# Side-chain replacements in a minibinder against a phosphate-binding protein

The target is the phosphate ABC transporter substrate-binding protein from Gammaproteobacteria.

Target sequence: MTTPVKTAVALFVSILSFVSPTTTAQIAVIVNPSNSATISIDDVKSLFYGKQKGFSDGKTALVLSLSEGEPLRSEFNTAVLGKTDAQVKAYWSKLIFTGKGTPPKEVTVQEMLELVAKNPNTIGFVNASSVNDNVKVIATF

Starting binder sequence: MNYLEEIKAILDLMRDIDISGKHRREYRRLYREYLKLRNDPNPEPGLRDYKIALRRFLDEVIRSN

Backbone model:
Amino acid sequence: MTTPVKTAVALFVSILSFVSPTTTAQIAVIVNPSNSATISIDDVKSLFYGKQKGFSDGKTALVLSLSEGEPLRSEFNTAVLGKTDAQVKAYWSKLIFTGKGTPPKEVTVQEMLELVAKNPNTIGFVNASSVNDNVKVIATF
Amino acid sequence: MNYLEEIKAILDLMRDIDISGKHRREYRRLYREYLKLRNDPNPEPGLRDYKIALRRFLDEVIRSN
């Protein structure tokens, strides 16, 4: 009498259905693979706020952000920077207006991956699913 | 770039942001004042006051949560 096996399989499938794999897209913060600097979460924030100009090895960072049309940009602002898109725009508008900083360069996802792969002193972000072997992930969110 | 062109660039950047009704009213006021300055043959006195108001607006948006 082997009736328990059929019941167990049905319950297992039902449990998997309720735990929908709604994997929230993770944000991957990426740098060039040759970059050996120690980069903390606070360093990431400081670089993207323009409060820190370089990596711990003293080299100047080229900070890259995604274009406004990219949904991940809003997710990065909220999850990583703790700011709305409006707050980030106002912050950089103020720094530009007062001559106190240069905003991150805005690029497409493809440009992000190419620039980070080719330039030793770059930092950016992409969807974790977009990461390739030519970039180094230093943090996920 | 002259200062009015810089102001226009900032206003264009801020036009489509998702902000509260209070901030949207102030944005519209700032845009109307910019148009007046653009058409003013002697904009310098108004421009000084405009820069203060624009900076205050940006600070208020930065602080909103």
């Amino acid at each position: 009498m082997t009736t328990p096996v059929k019941t167990a399989v049905a319950l297992f499938v039902s449990i998997l259905s309720f735990v929908s794999p709604t994997t929230t897209a993770q944000i991957a913060v990426i740098v060039n693979p040759s970059n050996s600097a120690t980069i903390s979460i606070d360093d990431v924030k400081s670089l993207f706020y323009g409060k820190q100009k370089g990596f711990s090895d003293g080299k100047t960072a080229l900070v890259l952000s995604l274009s406004e049309g990219e949904p991940l940009r809003s997710e990065f602002n909220t999850a990583v920077l703790g700011k709305t898109d409006a707050q980030v725009k106002a912050y950089w508008s103020k720094l530009i207006f007062t001559g106190k900083g240069t905003p991150p360069k805005e690029v497409t996802v493809q440009e992000m991956l190419e620039l980070v792969a080719k330039n030793p002193n770059t930092i950016g972000f992409v969807n974790a699913s977009s990461v390739n072997d030519n970039v180094k992930v230093i943090a996920t969110f | 770039m002259n200062y009015l062109e810089e102001i226009k660039a900032i206003l264009d950047l801020m036009r489509d942001i998702d902000i509260s009704g209070k901030h949207r009213r102030e944005y519209r006021r700032l845009y109307r004042e910019y148009l007046k300055l653009r058409n003013d043959p002697n904009p310098e006195p108004g421009l000084r006051d405009y820069k203060i108001a624009l900076r205050r607006f940006l600070d208020e948006v930065i602080r909103s949560n």

Every structure and binding outcome described here is a computed prediction, with no experimental measurement behind it.

1. With K to R at position 51 of the binder, the target is predicted to be engaged about as well as by the starting sequence. That sequence remains the reference, meaning the best design so far, on which each new design is built. The replacement keeps a positive charge in helix 3, and neither version has a reliably modelled position on the target.

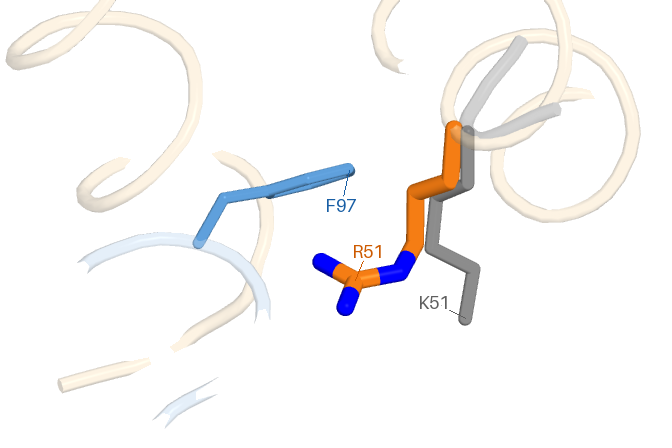
K to R at binder position 51 beside target F97, with the old side chain gray, the new one orange and target residues blue. In every panel, a dashed line is a polar contact in that particular model; the text counts only contacts that most of the models share.

2. When R to W at position 55 is introduced into the reference, predicted binding is weakened. A flexible, charged side chain in helix 3 gives way to a large, rigid aromatic one. The docking is uncertain before and after, so no particular contact accounts for the decline.

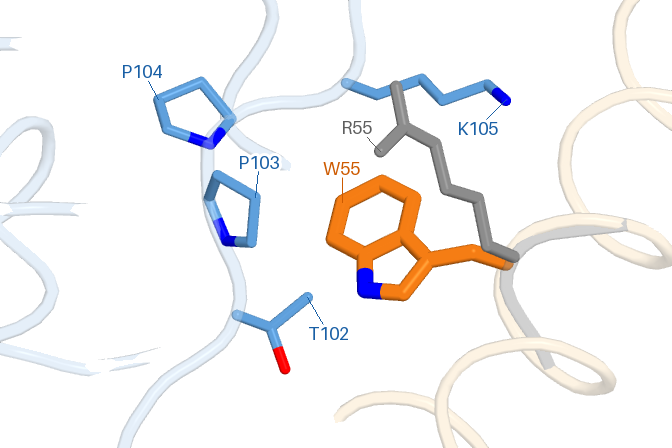
R to W at position 55 near target T102, P103, P104 and K105, with the old binder laid onto the new pose.

3. With K to V at position 51 and R to E at position 55, engagement with the target is expected to fade. Helix 3 loses two positive charges and gains a negative one, along with a valine, which is a poorer helix former. Without a dependable model of the complex, these remain only possible causes.

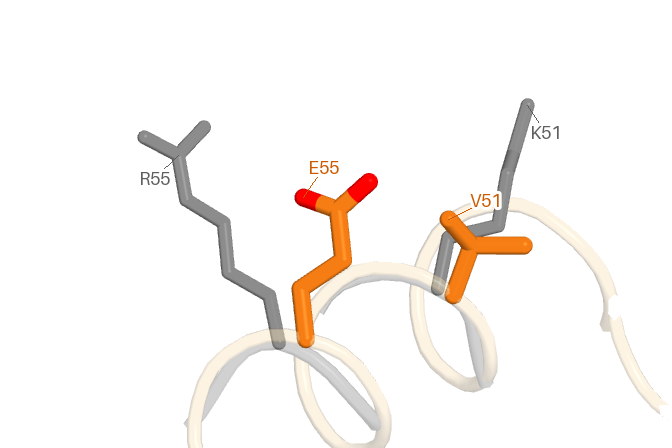
K to V at position 51 and R to E at position 55, with the old binder laid onto the new pose and no target residue near enough to draw.

4. For I to L at position 62, the computed result is weaker binding. These side chains have the same size and differ only in where they branch. Shape may therefore matter near the end of helix 3, although the model is too uncertain to show how.

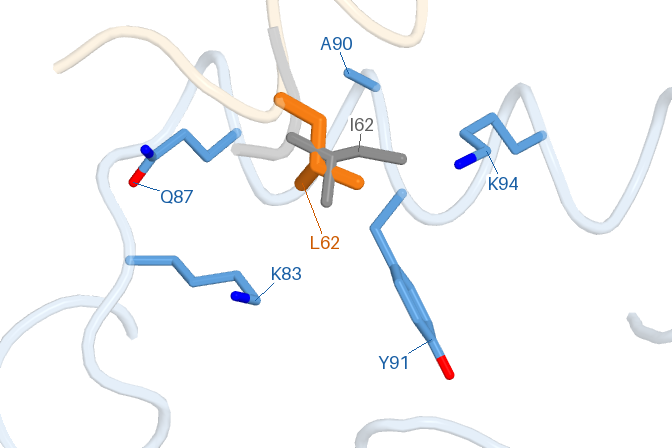
I to L at position 62, with target K83, Q87, A90, Y91 and K94.

5. The design with I to H at position 19 has an estimated affinity lower than that of the reference. A hydrophobic side chain in a binder loop becomes a more polar ring. There are no trustworthy contacts to explain the result.

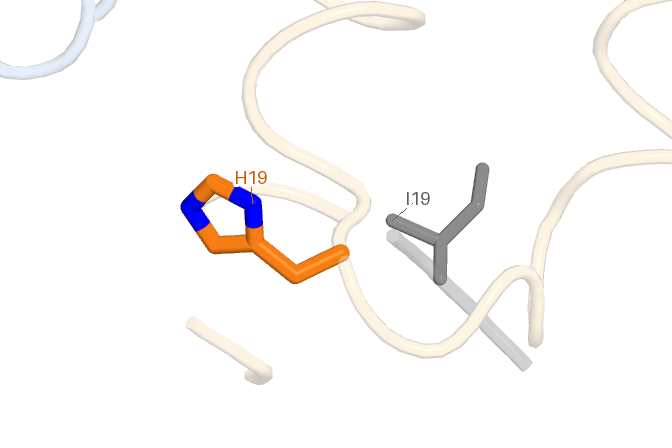
I to H at position 19, with the old binder laid onto the new pose and no target residue near enough to draw.

6. With D to Q at position 59 and S to T at position 64 in place, the target is predicted to be engaged less well than by the reference. The first replacement removes a negative charge from helix 3, and the second adds a methyl group in the loop that follows. The binder's placement stays unresolved, and the two effects cannot be separated.

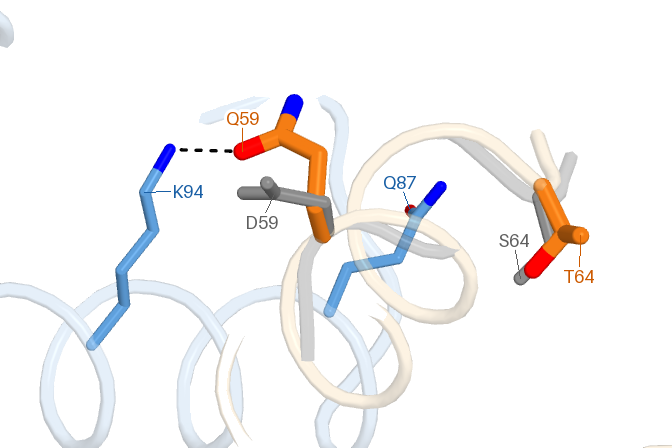
D to Q at position 59 and S to T at position 64, with target Q87 and K94.

7. When V to M at position 61 is introduced, modelled binding is weakened. This helix 3 site stays hydrophobic but trades a compact, branched side chain for a long, flexible one. The extra length may be unwelcome, though no reliable structure confirms this.

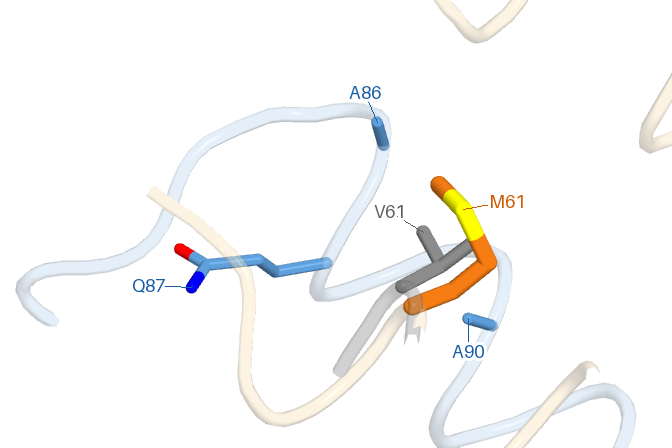
V to M at position 61, with target A86, Q87 and A90.

8. With L to V at position 13 and L to T at position 58, engagement is predicted to decline. Helices 1 and 3 each exchange a leucine for a smaller residue that branches next to the backbone. Such residues offer less hydrophobic surface and generally suit helices less well, but the binding mode is too uncertain to identify a cause.

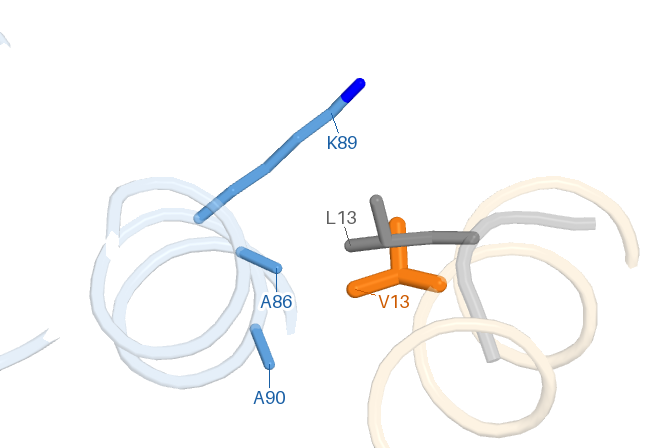
L to V at position 13 near target A86, K89 and A90, with the old binder laid onto the new pose.

9. For L to Y at position 58 together with D to T at position 59, the calculation gives weaker binding. Neighbouring sites in helix 3 gain an aromatic ring and lose a negative charge. The binder again finds no convincing placement, so neither replacement can be singled out.

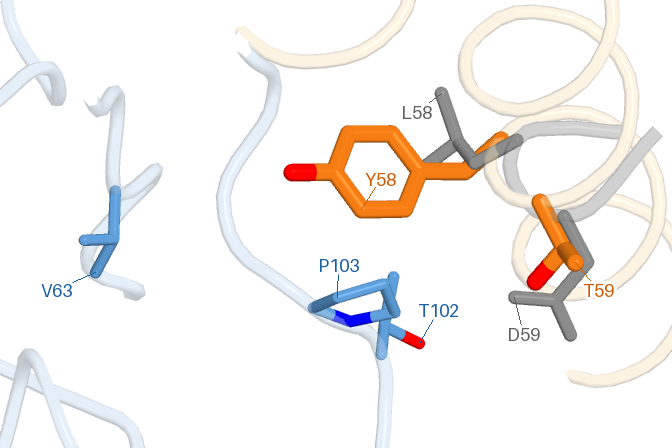
L to Y at position 58 and D to T at position 59 near target V63, T102 and P103, with the old binder laid onto the new pose.

10. The affinity of the design with L to N at position 58 and I to S at position 62 is estimated to be below that of the reference. Two hydrophobic residues one turn apart in helix 3 both become polar. This plausibly erodes a nonpolar face of the helix, although no dependable contacts are available to test the idea.

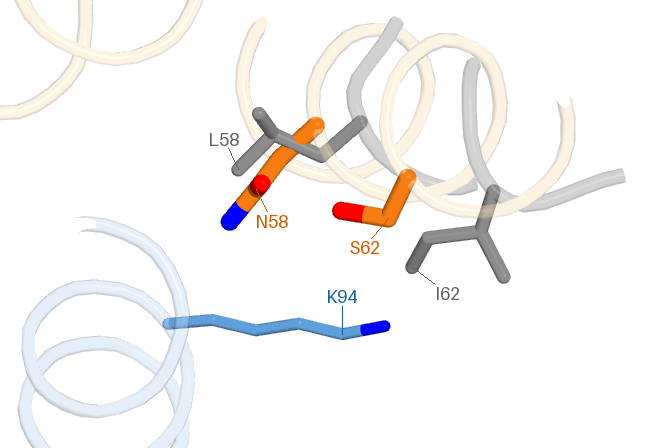
L to N at position 58 and I to S at position 62 near target K94, with the old binder laid onto the new pose.

11. With Y to I at position 3 and R to M at position 55 in place, the target is predicted to be engaged far better than by the reference. The binder now docks in a well-defined way against a helical stretch of the target. Its I3, in helix 1, rests on target F97, while its M55, in helix 3, lies against target K94, F97 and T98. Methionine is flexible and uncharged, so it may fit around the phenyl ring while avoiding the repulsion an arginine could meet at the lysine. The poor showing of tryptophan in design 2 suggests that removing the charge is not enough in itself. Neither replacement is tested alone, so the credit belongs to the pair, and both are carried forward in the new reference.

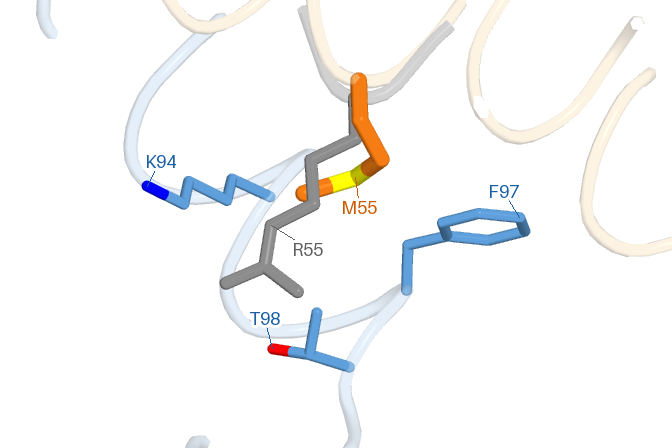
R to M at position 55, with target K94, F97 and T98.

12. When E to Q at position 6 and S to F at position 64 are introduced, predicted binding is weakened. In helix 1, glutamine lies against target F97 just as glutamate does. In the terminal loop, binder S64 makes a backbone hydrogen bond to target Q87, whereas F64 only grazes that residue. The bulky ring may displace the loop and break this bond, though a contribution from position 6 cannot be excluded.

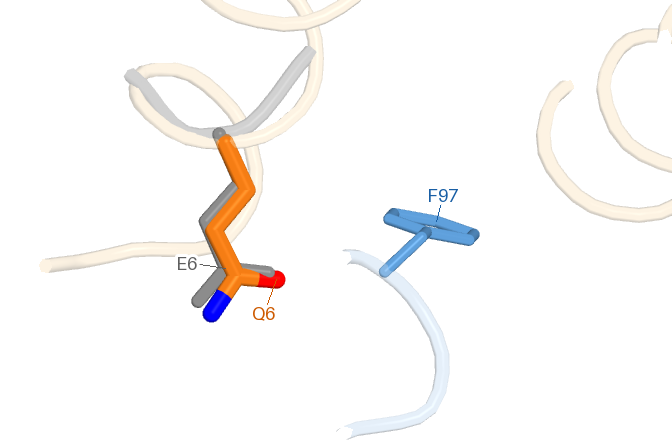
E to Q at position 6, with target F97.

13. With I to V at position 3 and L to F at position 58, engagement is expected to fall sharply. In the reference, binder I3 touches target F97, and binder L58 sits against target A90, S93 and K94. With the replacements, the complex can no longer be modelled reliably. A phenyl ring may be too bulky for a site so close to the target helix, and valine may fall short of F97. Either change, or both, could be responsible.

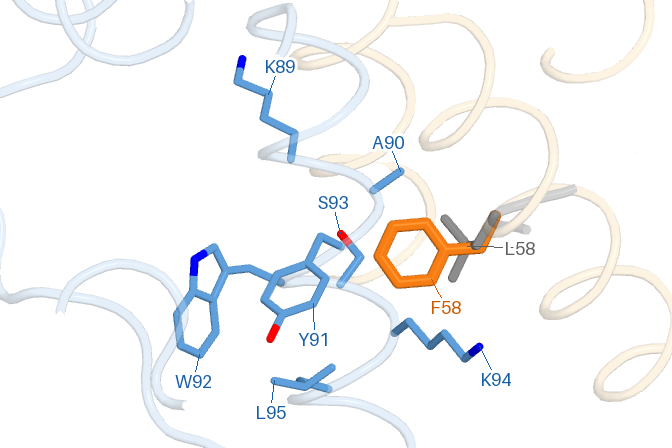
L to F at position 58 beside target residues K89 through L95, with the variant laid onto the earlier design's pose.

14. For I to A at position 10, the computed result is much tighter binding. The isoleucine in helix 1 contacts target S93 and F97, whereas alanine gives up F97, stays against S93 and adds a backbone hydrogen bond to it. Further along the helix, binder L13 gains contacts with target K89 and W92, and binder M14 with target S93. In exchange, binder I3, M55 and I62 lose their contacts with target F97, T98 and K94, respectively. A reasonable inference is that isoleucine props the helices apart and the small methyl group lets helix 1 settle closer. This design becomes the reference.

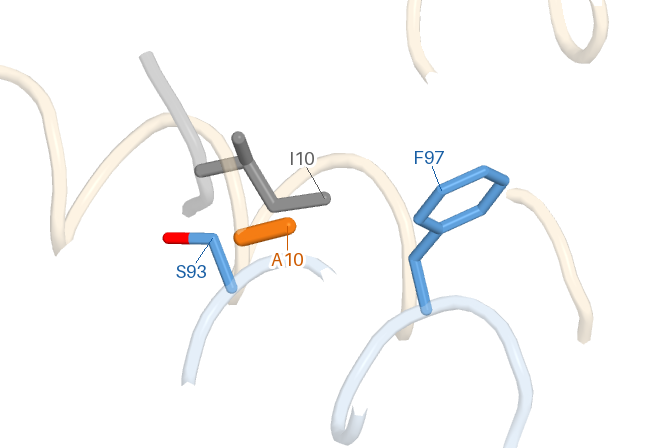
I to A at position 10, with target S93 and F97.

15. The design with M to Y at position 14 and L to V at position 54 has an estimated affinity far below that of the reference. Beforehand, M14 in helix 1 lies across target K89, A90 and S93, and L54 in helix 3 meets target F97. Afterwards, the binder has no dependable placement. A rigid tyrosine may not fit where methionine can bend, and the shorter valine may leave F97 less covered, but their shares in the loss are unknown.

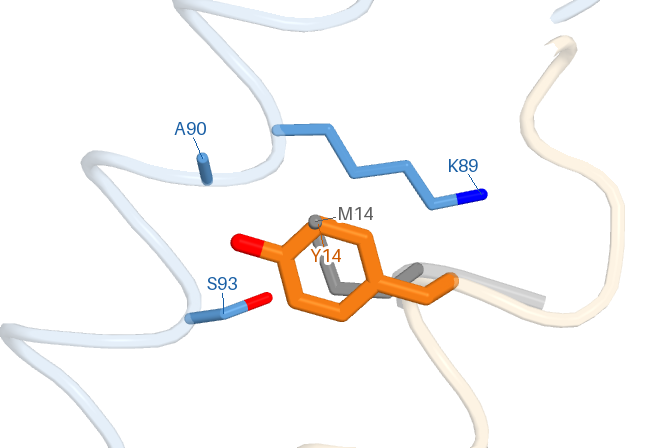
M to Y at position 14, with target K89, A90 and S93.

16. With I to F at position 17 and S to T at position 64 in place, modelled engagement is worse than for the reference. Binder I17, in the loop after helix 1, leans on target A86 and K89, while F17 keeps no consistent contact with the target. Binder T64 preserves the backbone hydrogen bond to target Q87. The contacts thus point toward position 17, although threonine at 64 also appears in the weaker design 6 and may carry a cost of its own.

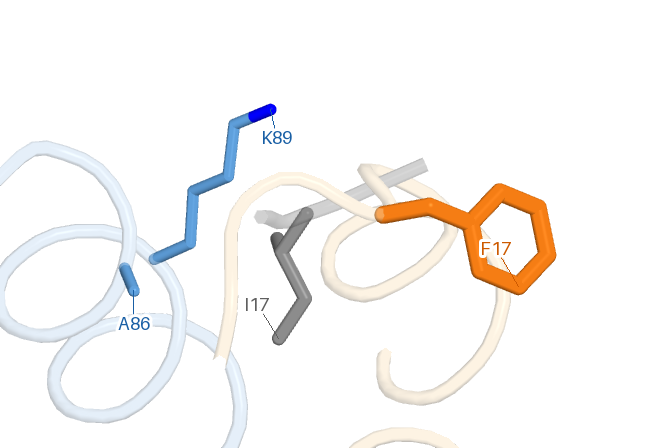
I to F at position 17, with target A86 and K89.

17. When M to H at position 14 is introduced, predicted binding is greatly weakened. The arrangement in which methionine spans target K89, A90 and S93 gives way to an uncertain docking, and here a single replacement is responsible. Histidine and the tyrosine of design 15 both bring a rigid ring with a polar group. This suggests that the site needs a pliable, nonpolar chain that can follow the surface of the target helix.

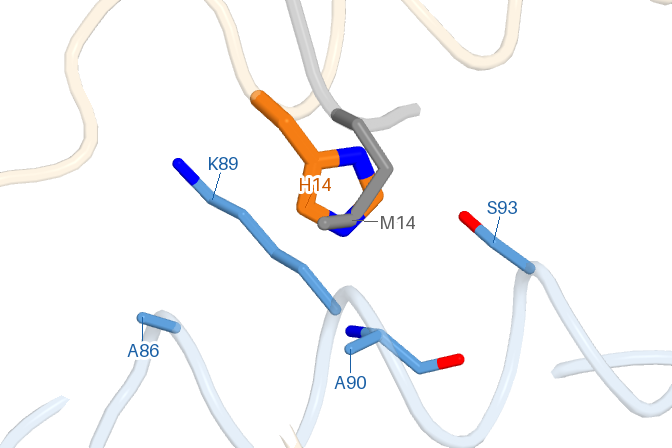
M to H at position 14, with target A86, K89, A90 and S93.

18. With E to R at position 6 and I to A at position 17, engagement is predicted to strengthen. Binder E6 touches only target F97, whereas R6 contacts both I96 and F97 and forms a hydrogen bond to the F97 backbone. Arginine is longer than glutamate and donates hydrogen bonds, which may suit the exposed carbonyl groups at the end of a helix. Binder A17 stays against target A86 but no longer reaches K89. Elsewhere, target F97 regains its contact with binder I3 and loses one with binder L58. The arginine offers the more evident explanation, but it is not tested alone, and both replacements enter the reference.

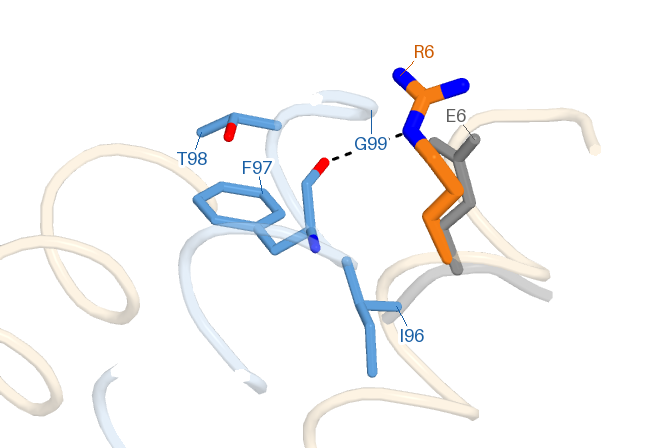
E to R at position 6, with target I96, F97, T98 and G99.

19. For L to F at position 4 together with L to M at position 54, computed binding is essentially unaltered. Position 4 in helix 1 makes no lasting contact with the target as either residue. In helix 3, methionine takes over leucine's contact with target F97, as suits a nonpolar side chain of similar size. Binder M55 gains target T98 while binder I3 loses target F97, and these shifts may offset each other. Neither replacement is retained.

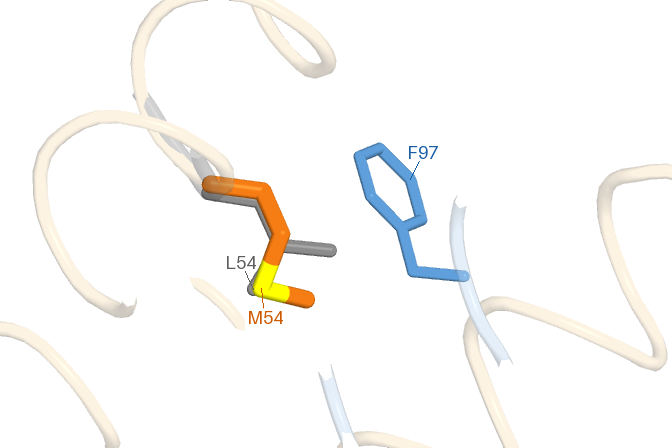
L to M at position 54, with target F97.

The best design overall is design 18, which is predicted to bind far better than the starting sequence and has a confidently modelled interface. It carries Y to I at position 3, E to R at position 6, I to A at positions 10 and 17, and R to M at position 55.

Final binder sequence: MNILERIKAALDLMRDADISGKHRREYRRLYREYLKLRNDPNPEPGLRDYKIALMRFLDEVIRSN

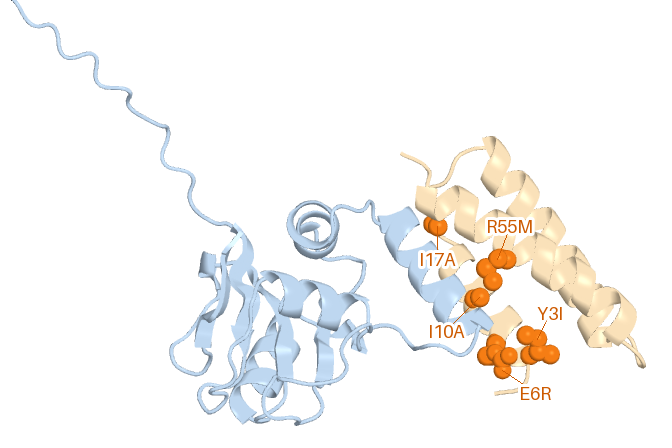
The whole final complex, with the target pale blue, the binder pale orange and the side chains that differ from the start as orange spheres.

The predictions favor a binder that lays helices 1 and 3 along the target's helical surface from A86 to T98. Target F97 is the main hydrophobic anchor, surrounded by binder I3, R6, I7, K51, L54 and M55. Here the preferred combination includes isoleucine at 3, methionine at 55, leucine or methionine at 54, and at 6 an arginine long enough to hydrogen bond to the target backbone.

In the middle of the interface, the models favor a small alanine at binder position 10 against target S93, leucine at 13 against target K89 and W92, and flexible nonpolar side chains at 14 and 58, namely methionine and leucine. Compact binder residues A17 and V61 cover target A86, and binder I62 rests on target A90, Y91 and K94. Polar contacts complete the site: binder D59 forms a salt bridge with target K94, and binder I62 and S64 make backbone hydrogen bonds to target Q87.

The clearest choices to avoid, judging by single replacements, are isoleucine at binder position 10 and histidine at 14. Histidine at 19, tryptophan at 55, methionine at 61 and leucine at 62 also lower predicted binding, though each is tested only in the poorly docked starting sequence. Paired replacements argue less directly against aromatic rings at 14, 17, 58 and 64, polar residues at 58 and 62, and removal of the negative charge at 59. Overall, the predictions favor a close fit of small or flexible side chains over added aromatic bulk.